Student: A methionine on one helix of the target, the Neisseriales UPF0102 protein AVW16_08550, faces this 78-residue minibinder. What surrounds it?

The target is: MKANARGRPYEDAAVALLTRAGLTLCARNWHCRGGEIDLVMRDGATWVFVEVRQRRSAAFGGALESINESKCRKLRHAAAVFLMDHGIDAPCRIDAVLFEGDAPPKWLKNIVA

The starting binder is: METRYEFFIRLARVLGFMNENLSDEEYEEFVRRNRRRIEERIEREIREEGRPYDRDLVIEVFVDVYFEELAKLLAAEQ

Here is the predicted structure of the unmutated complex.
Amino acid sequence: MKANARGRPYEDAAVALLTRAGLTLCARNWHCRGGEIDLVMRDGATWVFVEVRQRRSAAFGGALESINESKCRKLRHAAAVFLMDHGIDAPCRIDAVLFEGDAPPKWLKNIVA
Amino acid sequence: METRYEFFIRLARVLGFMNENLSDEEYEEFVRRNRRRIEERIEREIREEGRPYDRDLVIEVFVDVYFEELAKLLAAEQ
């Protein structure tokens, strides 16, 4: 997912949510060949790569089903490139923040095993 | 300064942080077991897709193989 004018408010809301939970923003809209990361955050010593998604009002259960295999592959790749580019030798995970209509956002931790 | 083997080890360790809990010995074993397969897949991308040999291609192939092997490991635990 690319960040664009339509996606900017959701990314801003995700940053606010995550910052309120104690995470620190490191980068937004980071790109490499073959992938992109909406938000790069820190949770203490842990690097957290965040996918921000908006979708129709479907049940939130099974949230990983809204992020297909191709997107997961691209997220894994982009995260690896980020870690290698920055010489990071520290724990990391990939999270998602999901927006469905007017419902409160849902923060899903560790969505890519 | 970094050899290709050292790069593979570093990349394996980085990927291990995403799925946690591999030992240094397990990263080395993964690289030893899969290096030929990774290199052959890289050569195929160059030959068939015209990709230049660069860092992005190596990471892309390595990450694919890593998660393919992780999926096998998880399936075997069932």
């Amino acid at each position: 997912m690319k960040a664009n004018a339509r996606g900017r408010p959701y990314e801003d809301a995700a940053v606010a949510l995550l910052t309120r939970a104690g995470l620190t923003l490191c980068a937004r809209n980071w790109h490499c060949r073959g992938g992109e990361i909406d938000l790069v955050m820190r949770d203490g010593a842990t690097w957290v790569f965040v996918e921000v998604r908006q979708r129709r009002s479907a049940a939130f259960g099974g949230a990983l089903e809204s992020i297909n295999e191709s997107k997961c592959r691209k997220l894994r790749h982009a995260a690896a490139v980020f870690l290698m580019d920055h010489g990071i030798d520290a724990p990391c995970r990939i999270d998602a923040v999901l927006f469905e209509g007017d419902a409160p956002p849902k923060w899903l931790k560790n969505i890519v095993a | 300064m970094e050899t290709r083997y050292e790069f593979f080890i570093r990349l394996a360790r980085v990927l291990g942080f995403m799925n946690e809990n591999l030992s240094d010995e397990e990263y080395e074993e993964f690289v030893r077991r899969n290096r030929r397969r990774i290199e052959e897949r890289i050569e195929r991308e160059i030959r068939e897709e015209g990709r230049p040999y660069d860092r992005d291609l190596v990471i892309e192939v390595f990450v694919d193989v890593y998660f393919e092997e992780l999926a096998k490991l998880l399936a075997a635990e069932q």

Tutor: That is target M84, met by F7, R10, L11 and V14 of binder helix 1. Binder helix 3 runs alongside, reaching several target arginines. All structures and changes in binding here are predictions, not measurements. Each variant mutates the parent, meaning the best binder so far.

Student: Does D56N+L70I affect binding?

Tutor: It isn't predicted to. In helix 3, N56 still rests against target R33 but gives up the salt bridge, and position 70 loses a marginal contact with target A113. That bridge seems dispensable here.

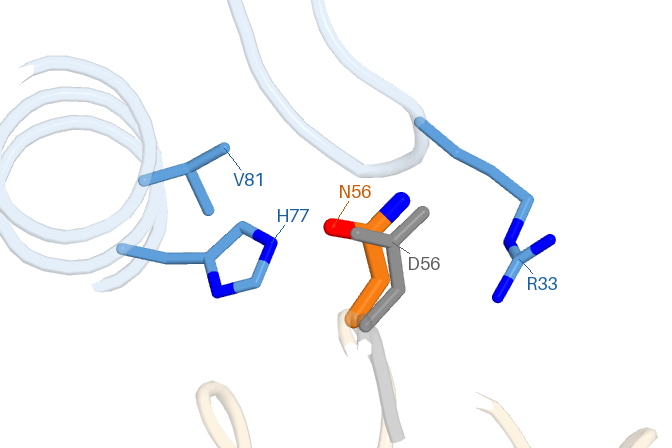
D56N near target R33, H77 and V81, with the old side chain gray, the new one orange and target residues blue. Only one of the repeated predictions is pictured each time, with dashes for its possible hydrogen bonds; only those that persist from model to model count as bonds in the text.

Student: Would F7Y raise or lower binding?

Tutor: Neither, by prediction. Either ring lies against target M84, so the added hydroxyl seems to contribute little.

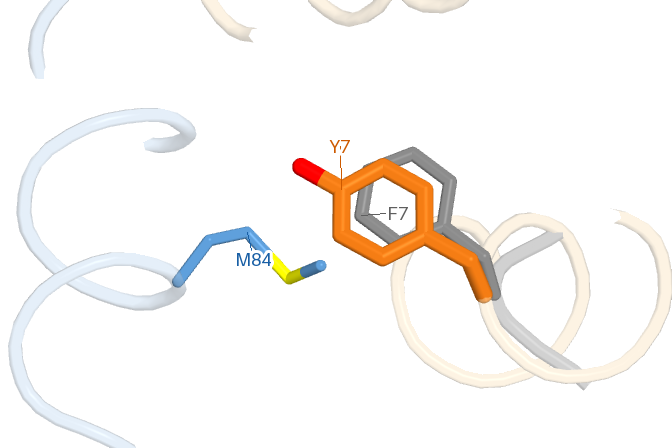
F7Y beside target M84.

Student: Is R55A+D56T worse than the parent?

Tutor: Yes, predicted binding is far worse. The parent's helix 3 forms salt bridges from R55 to target D85 and from D56 to target R33. Both charges go, and the variant cannot be placed reliably. Since N56 is tolerated, losing R55 is a suspect, but threonine, a poor helix former, could also matter.

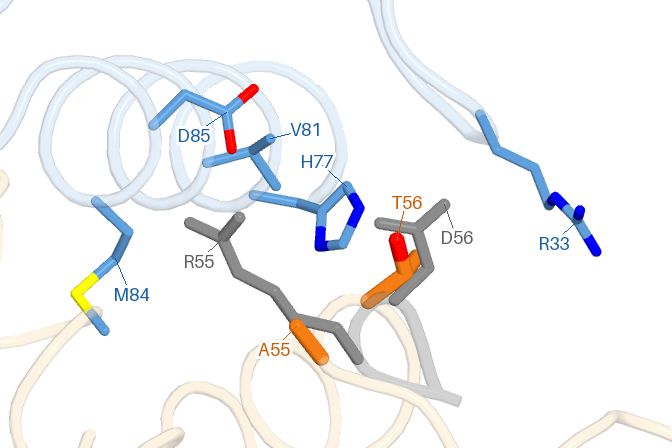
R55A+D56T laid onto the parent's pose, near target R33, V81 and D85.

Student: Tell me whether M18V+E60G affects binding.

Tutor: It seems to: predicted binding weakens. In the parent, M18 on helix 1 touches target A79 and C92, while E60 on helix 3 pairs with target R73. The variant's placement is uncertain. Valine's shorter reach, the lost charge or glycine loosening the helix could each contribute.

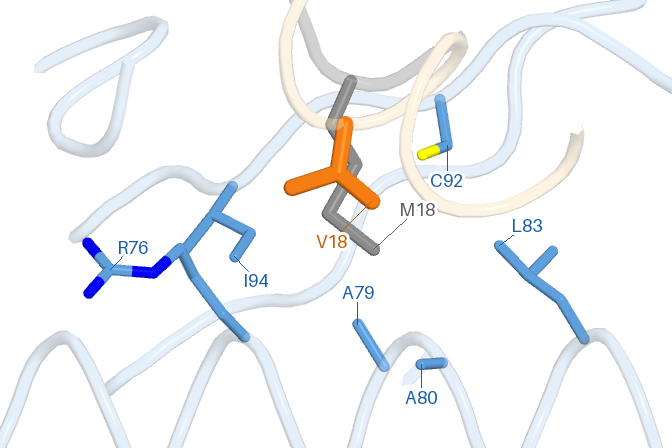
M18V near target A79, C92 and I94.

Student: Which way would V14R+N19G move binding?

Tutor: The prediction is downward. The parent's V14 sits against target L83 and M84, while loop residue N19 only grazes target A113. No dependable arrangement emerges for the variant. A long, charged arginine may suit that nonpolar patch poorly, though glycine's effect can't be separated.

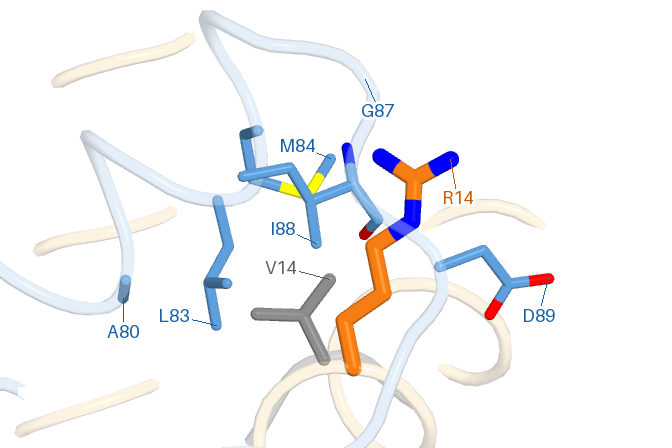
V14R near target A80, L83 and M84.

Student: Is F17R worse than the parent?

Tutor: No, it's predicted to be far better, and it becomes the parent. On helix 1, F17 lies across target loop residues D89, A90 and P91. Arginine keeps the last two contacts and forms a salt bridge with the aspartate, plausibly a better chemical match. Binder R13 also reaches target D89, and binder N19 gains hydrogen bonds to the backbone of target C92 and V112, although binder M18 leaves target A79.

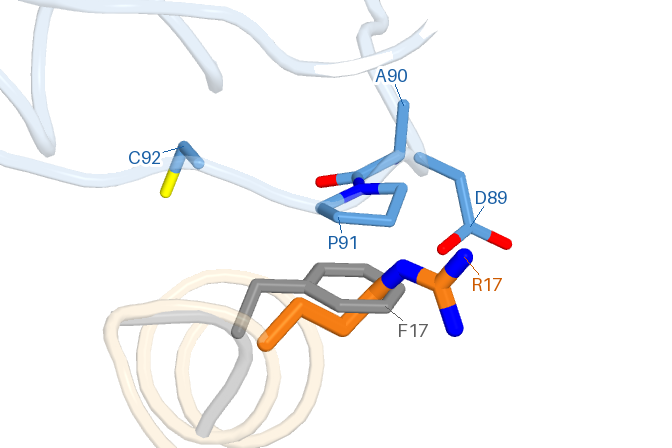
F17R beside target D89, A90, P91 and C92.

Student: Does F67D change binding?

Tutor: It seems to: modelled binding weakens sharply. F67 on helix 3 lies against target R76 and A113. Aspartate instead touches target R73 and forms a salt bridge with target R76, which loses its contact with binder V63. Apparently a charge pair cannot replace a broad ring along that arginine.

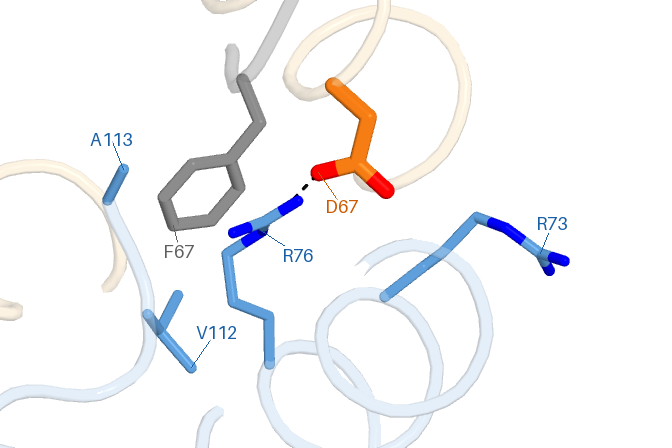
F67D near target R73, R76 and A113.

Student: Would L15M+N19T raise or lower binding?

Tutor: It's expected to raise it, and both mutations carry forward. On helix 1, L15 hardly reaches target A80, whereas methionine settles against it. T19 loses the hydrogen bonds to target C92 and V112, but helix 3 gains contacts, including I59 with target A80. Better packing may outweigh the lost bonds, though neither mutation is tested alone.

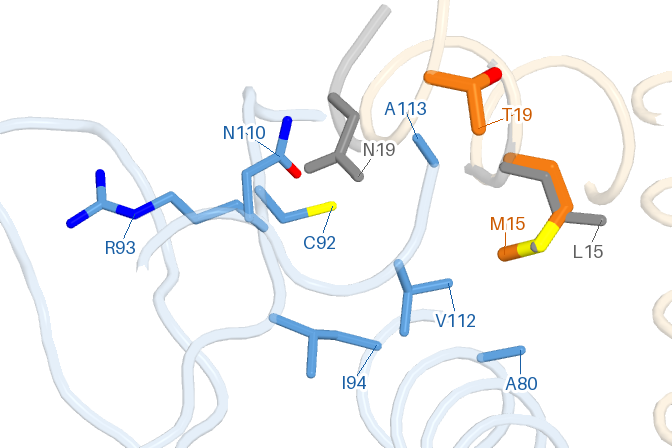
L15M+N19T with target A80, C92 and V112.

Student: Does I59V bind less well than the parent?

Tutor: Yes, far less well in the prediction. I59 on helix 3 spans target A80, V81 and M84, while valine reaches only target V81. Backbone hydrogen bonds to target H77 and C92 also disappear. One extra carbon appears important for filling this space.

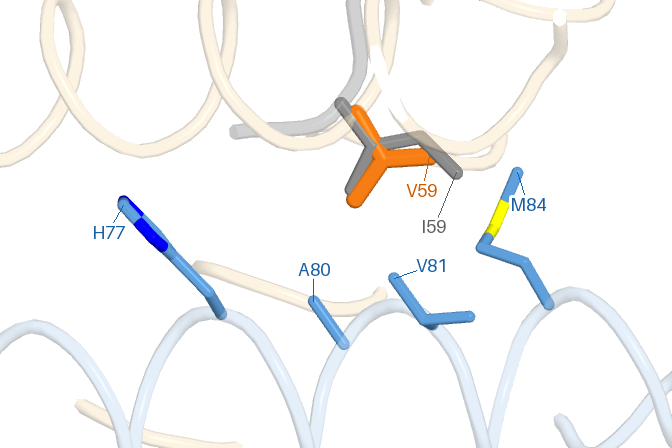
I59V facing target A80, V81 and M84.

Student: Tell me whether R10M+R51D makes a difference.

Tutor: It seems to: predicted binding drops greatly. Binder position 10 still touches target M84, and loop position 51 no longer holds a positive charge near target R33. Those contacts don't explain the drop. Elsewhere, binder V14 loses target M84 and binder M15 loses target A80, so helix 1 may sit less well.

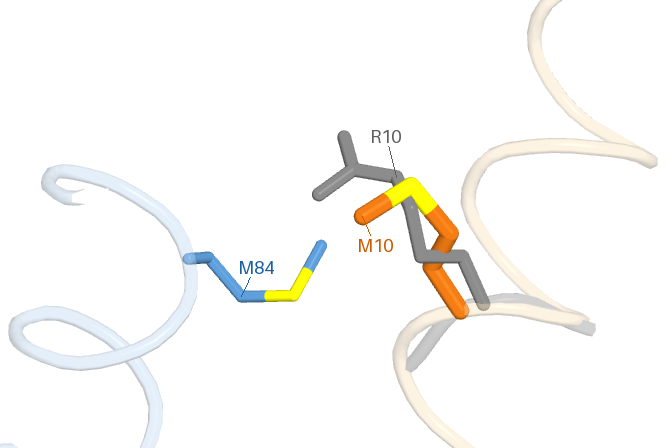
R10M beside target M84.

Student: Would reverting with R17F raise or lower binding?

Tutor: Neither; computed binding is about the same, so R17 stays. Phenylalanine covers target D89, A90 and P91 without arginine's salt bridge or hydrogen bonds. Arginine's earlier advantage therefore seems to depend on context, perhaps on binder positions 15 and 19, which have since changed.

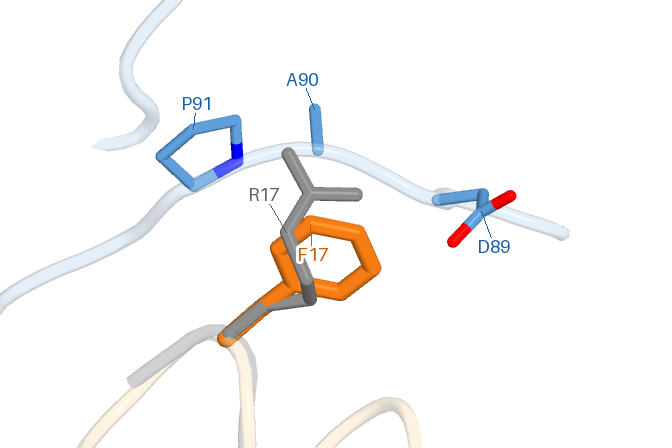
R17F beside target D89, A90 and P91.

Student: Is E49P worse than the parent?

Tutor: No, they're predicted to be comparable, and the parent stays. Neither residue makes a lasting target contact from this helix 2 position. Proline often disrupts helices, but may be tolerated so near the following loop.

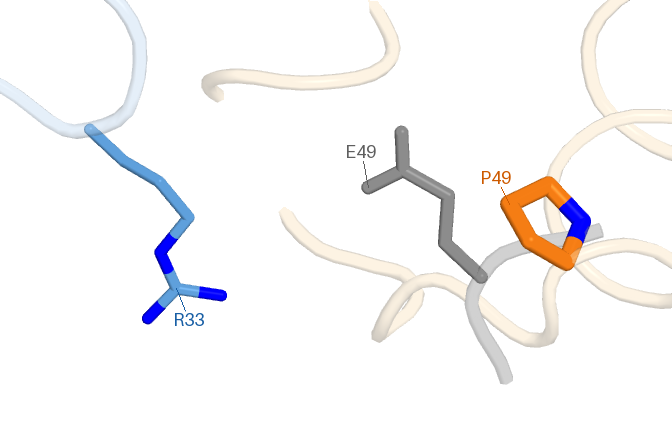
E49P, shown with target R33.

Student: Does D56E+L57I affect binding?

Tutor: It seems to: predicted binding improves, making this the parent. D56 by now touches only target V81. Glutamate keeps that contact, adds target C32 and R33, and hydrogen-bonds to the backbone of target R33 and G34. Binder position 57 only brushes target R33 either way. Glutamate's extra reach is a plausible explanation, but the gain belongs to the pair.

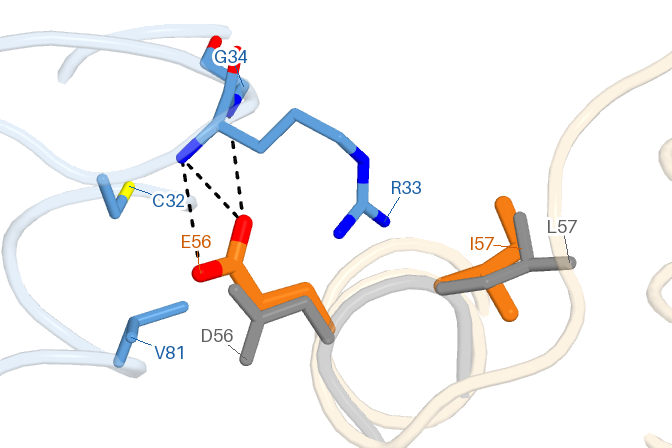
D56E+L57I near target C32, R33, G34 and V81.

Student: Should I expect I59V+D64A to raise or lower binding?

Tutor: Lower it, by prediction. V59 touches target H77 and V81 but misses target A80 and M84. Further along helix 3, alanine gives up D64's salt bridge to target R73 and hydrogen bond to target H77. Valine alone hurts an earlier parent, so the cost of D64A is unclear.

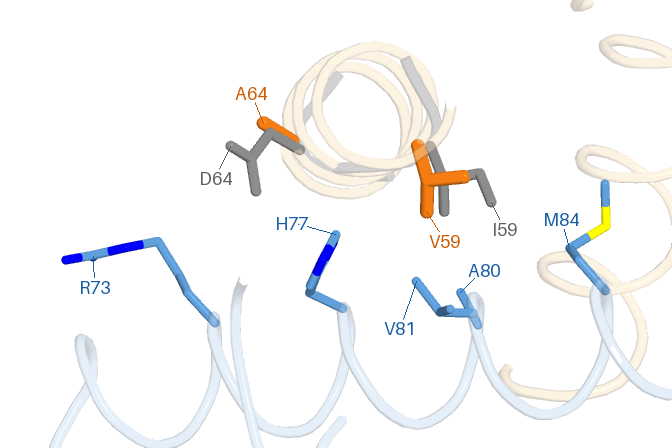
I59V+D64A with target R73, H77, A80, V81 and M84.

Student: Is F7I+D54N a poorer binder than the parent?

Tutor: Yes, as modelled. Isoleucine scarcely reaches target M84, where the ring rests, and loop residue 54 loses its salt bridge to target R33. Either loss could be responsible.

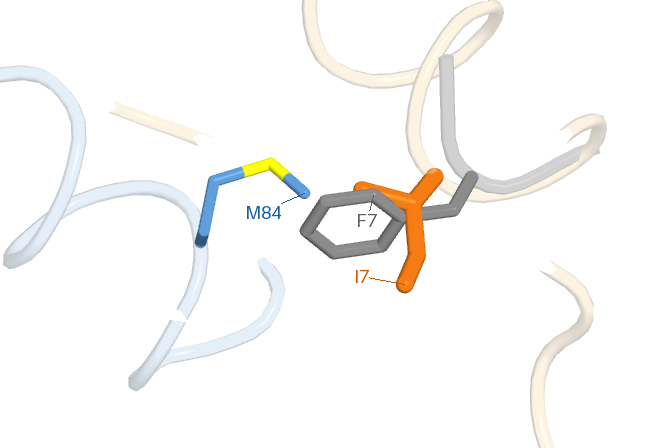
F7I beside target M84.

Student: Tell me whether L11D affects binding.

Tutor: It seems to: predicted binding falls steeply. The parent's L11 presses against target M84, and the variant has no trustworthy placement. Burying a carboxylate against that nonpolar side chain is probably costly.

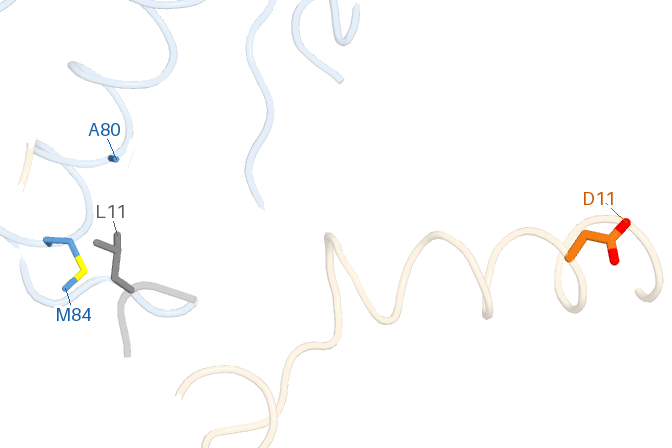
L11D laid onto the parent's pose, near target A80 and M84.

Student: Which design ranks best overall?

Tutor: The one carrying L15M+F17R+N19T+D56E+L57I, predicted to bind far better than the start, with a confidently modelled interface.

Its sequence is: METRYEFFIRLARVMGRMTENLSDEEYEEFVRRNRRRIEERIEREIREEGRPYDREIVIEVFVDVYFEELAKLLAAEQ

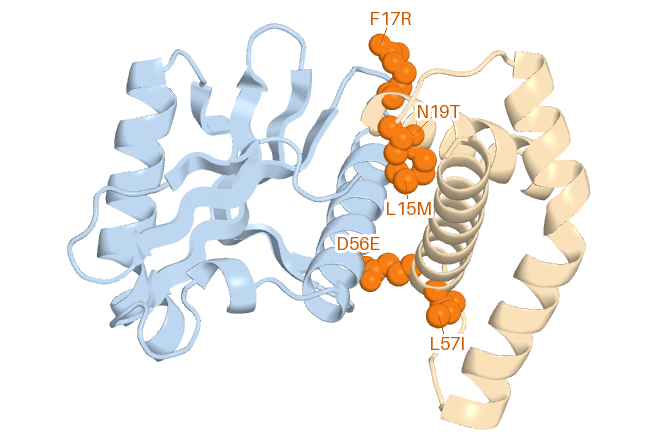
The final complex, with the target pale blue, the binder pale orange and side chains that differ from the start as orange spheres.

Student: What does this target want from a binder?

Tutor: The predictions favor a nonpolar center over target A80, V81, L83 and M84, built from binder L11, V14, M15, I59 and an aromatic ring at 7. Beside it, binder M18 covers target C92 and I94, and binder F67 lies along target R76.

Around that center they favor polar partners: binder E56 reaching the backbone of target R33 and G34, binder D54 and D64 facing target R33 and R73 respectively, and binder R55 facing target D85, though all this rests on paired mutations. Arginine at binder 17 suits target D89, but phenylalanine can do as well in a later parent. The predictions disfavor shortening binder I59, putting aspartate at binder 11 or 67, and giving up close packing for an attractive charge pair.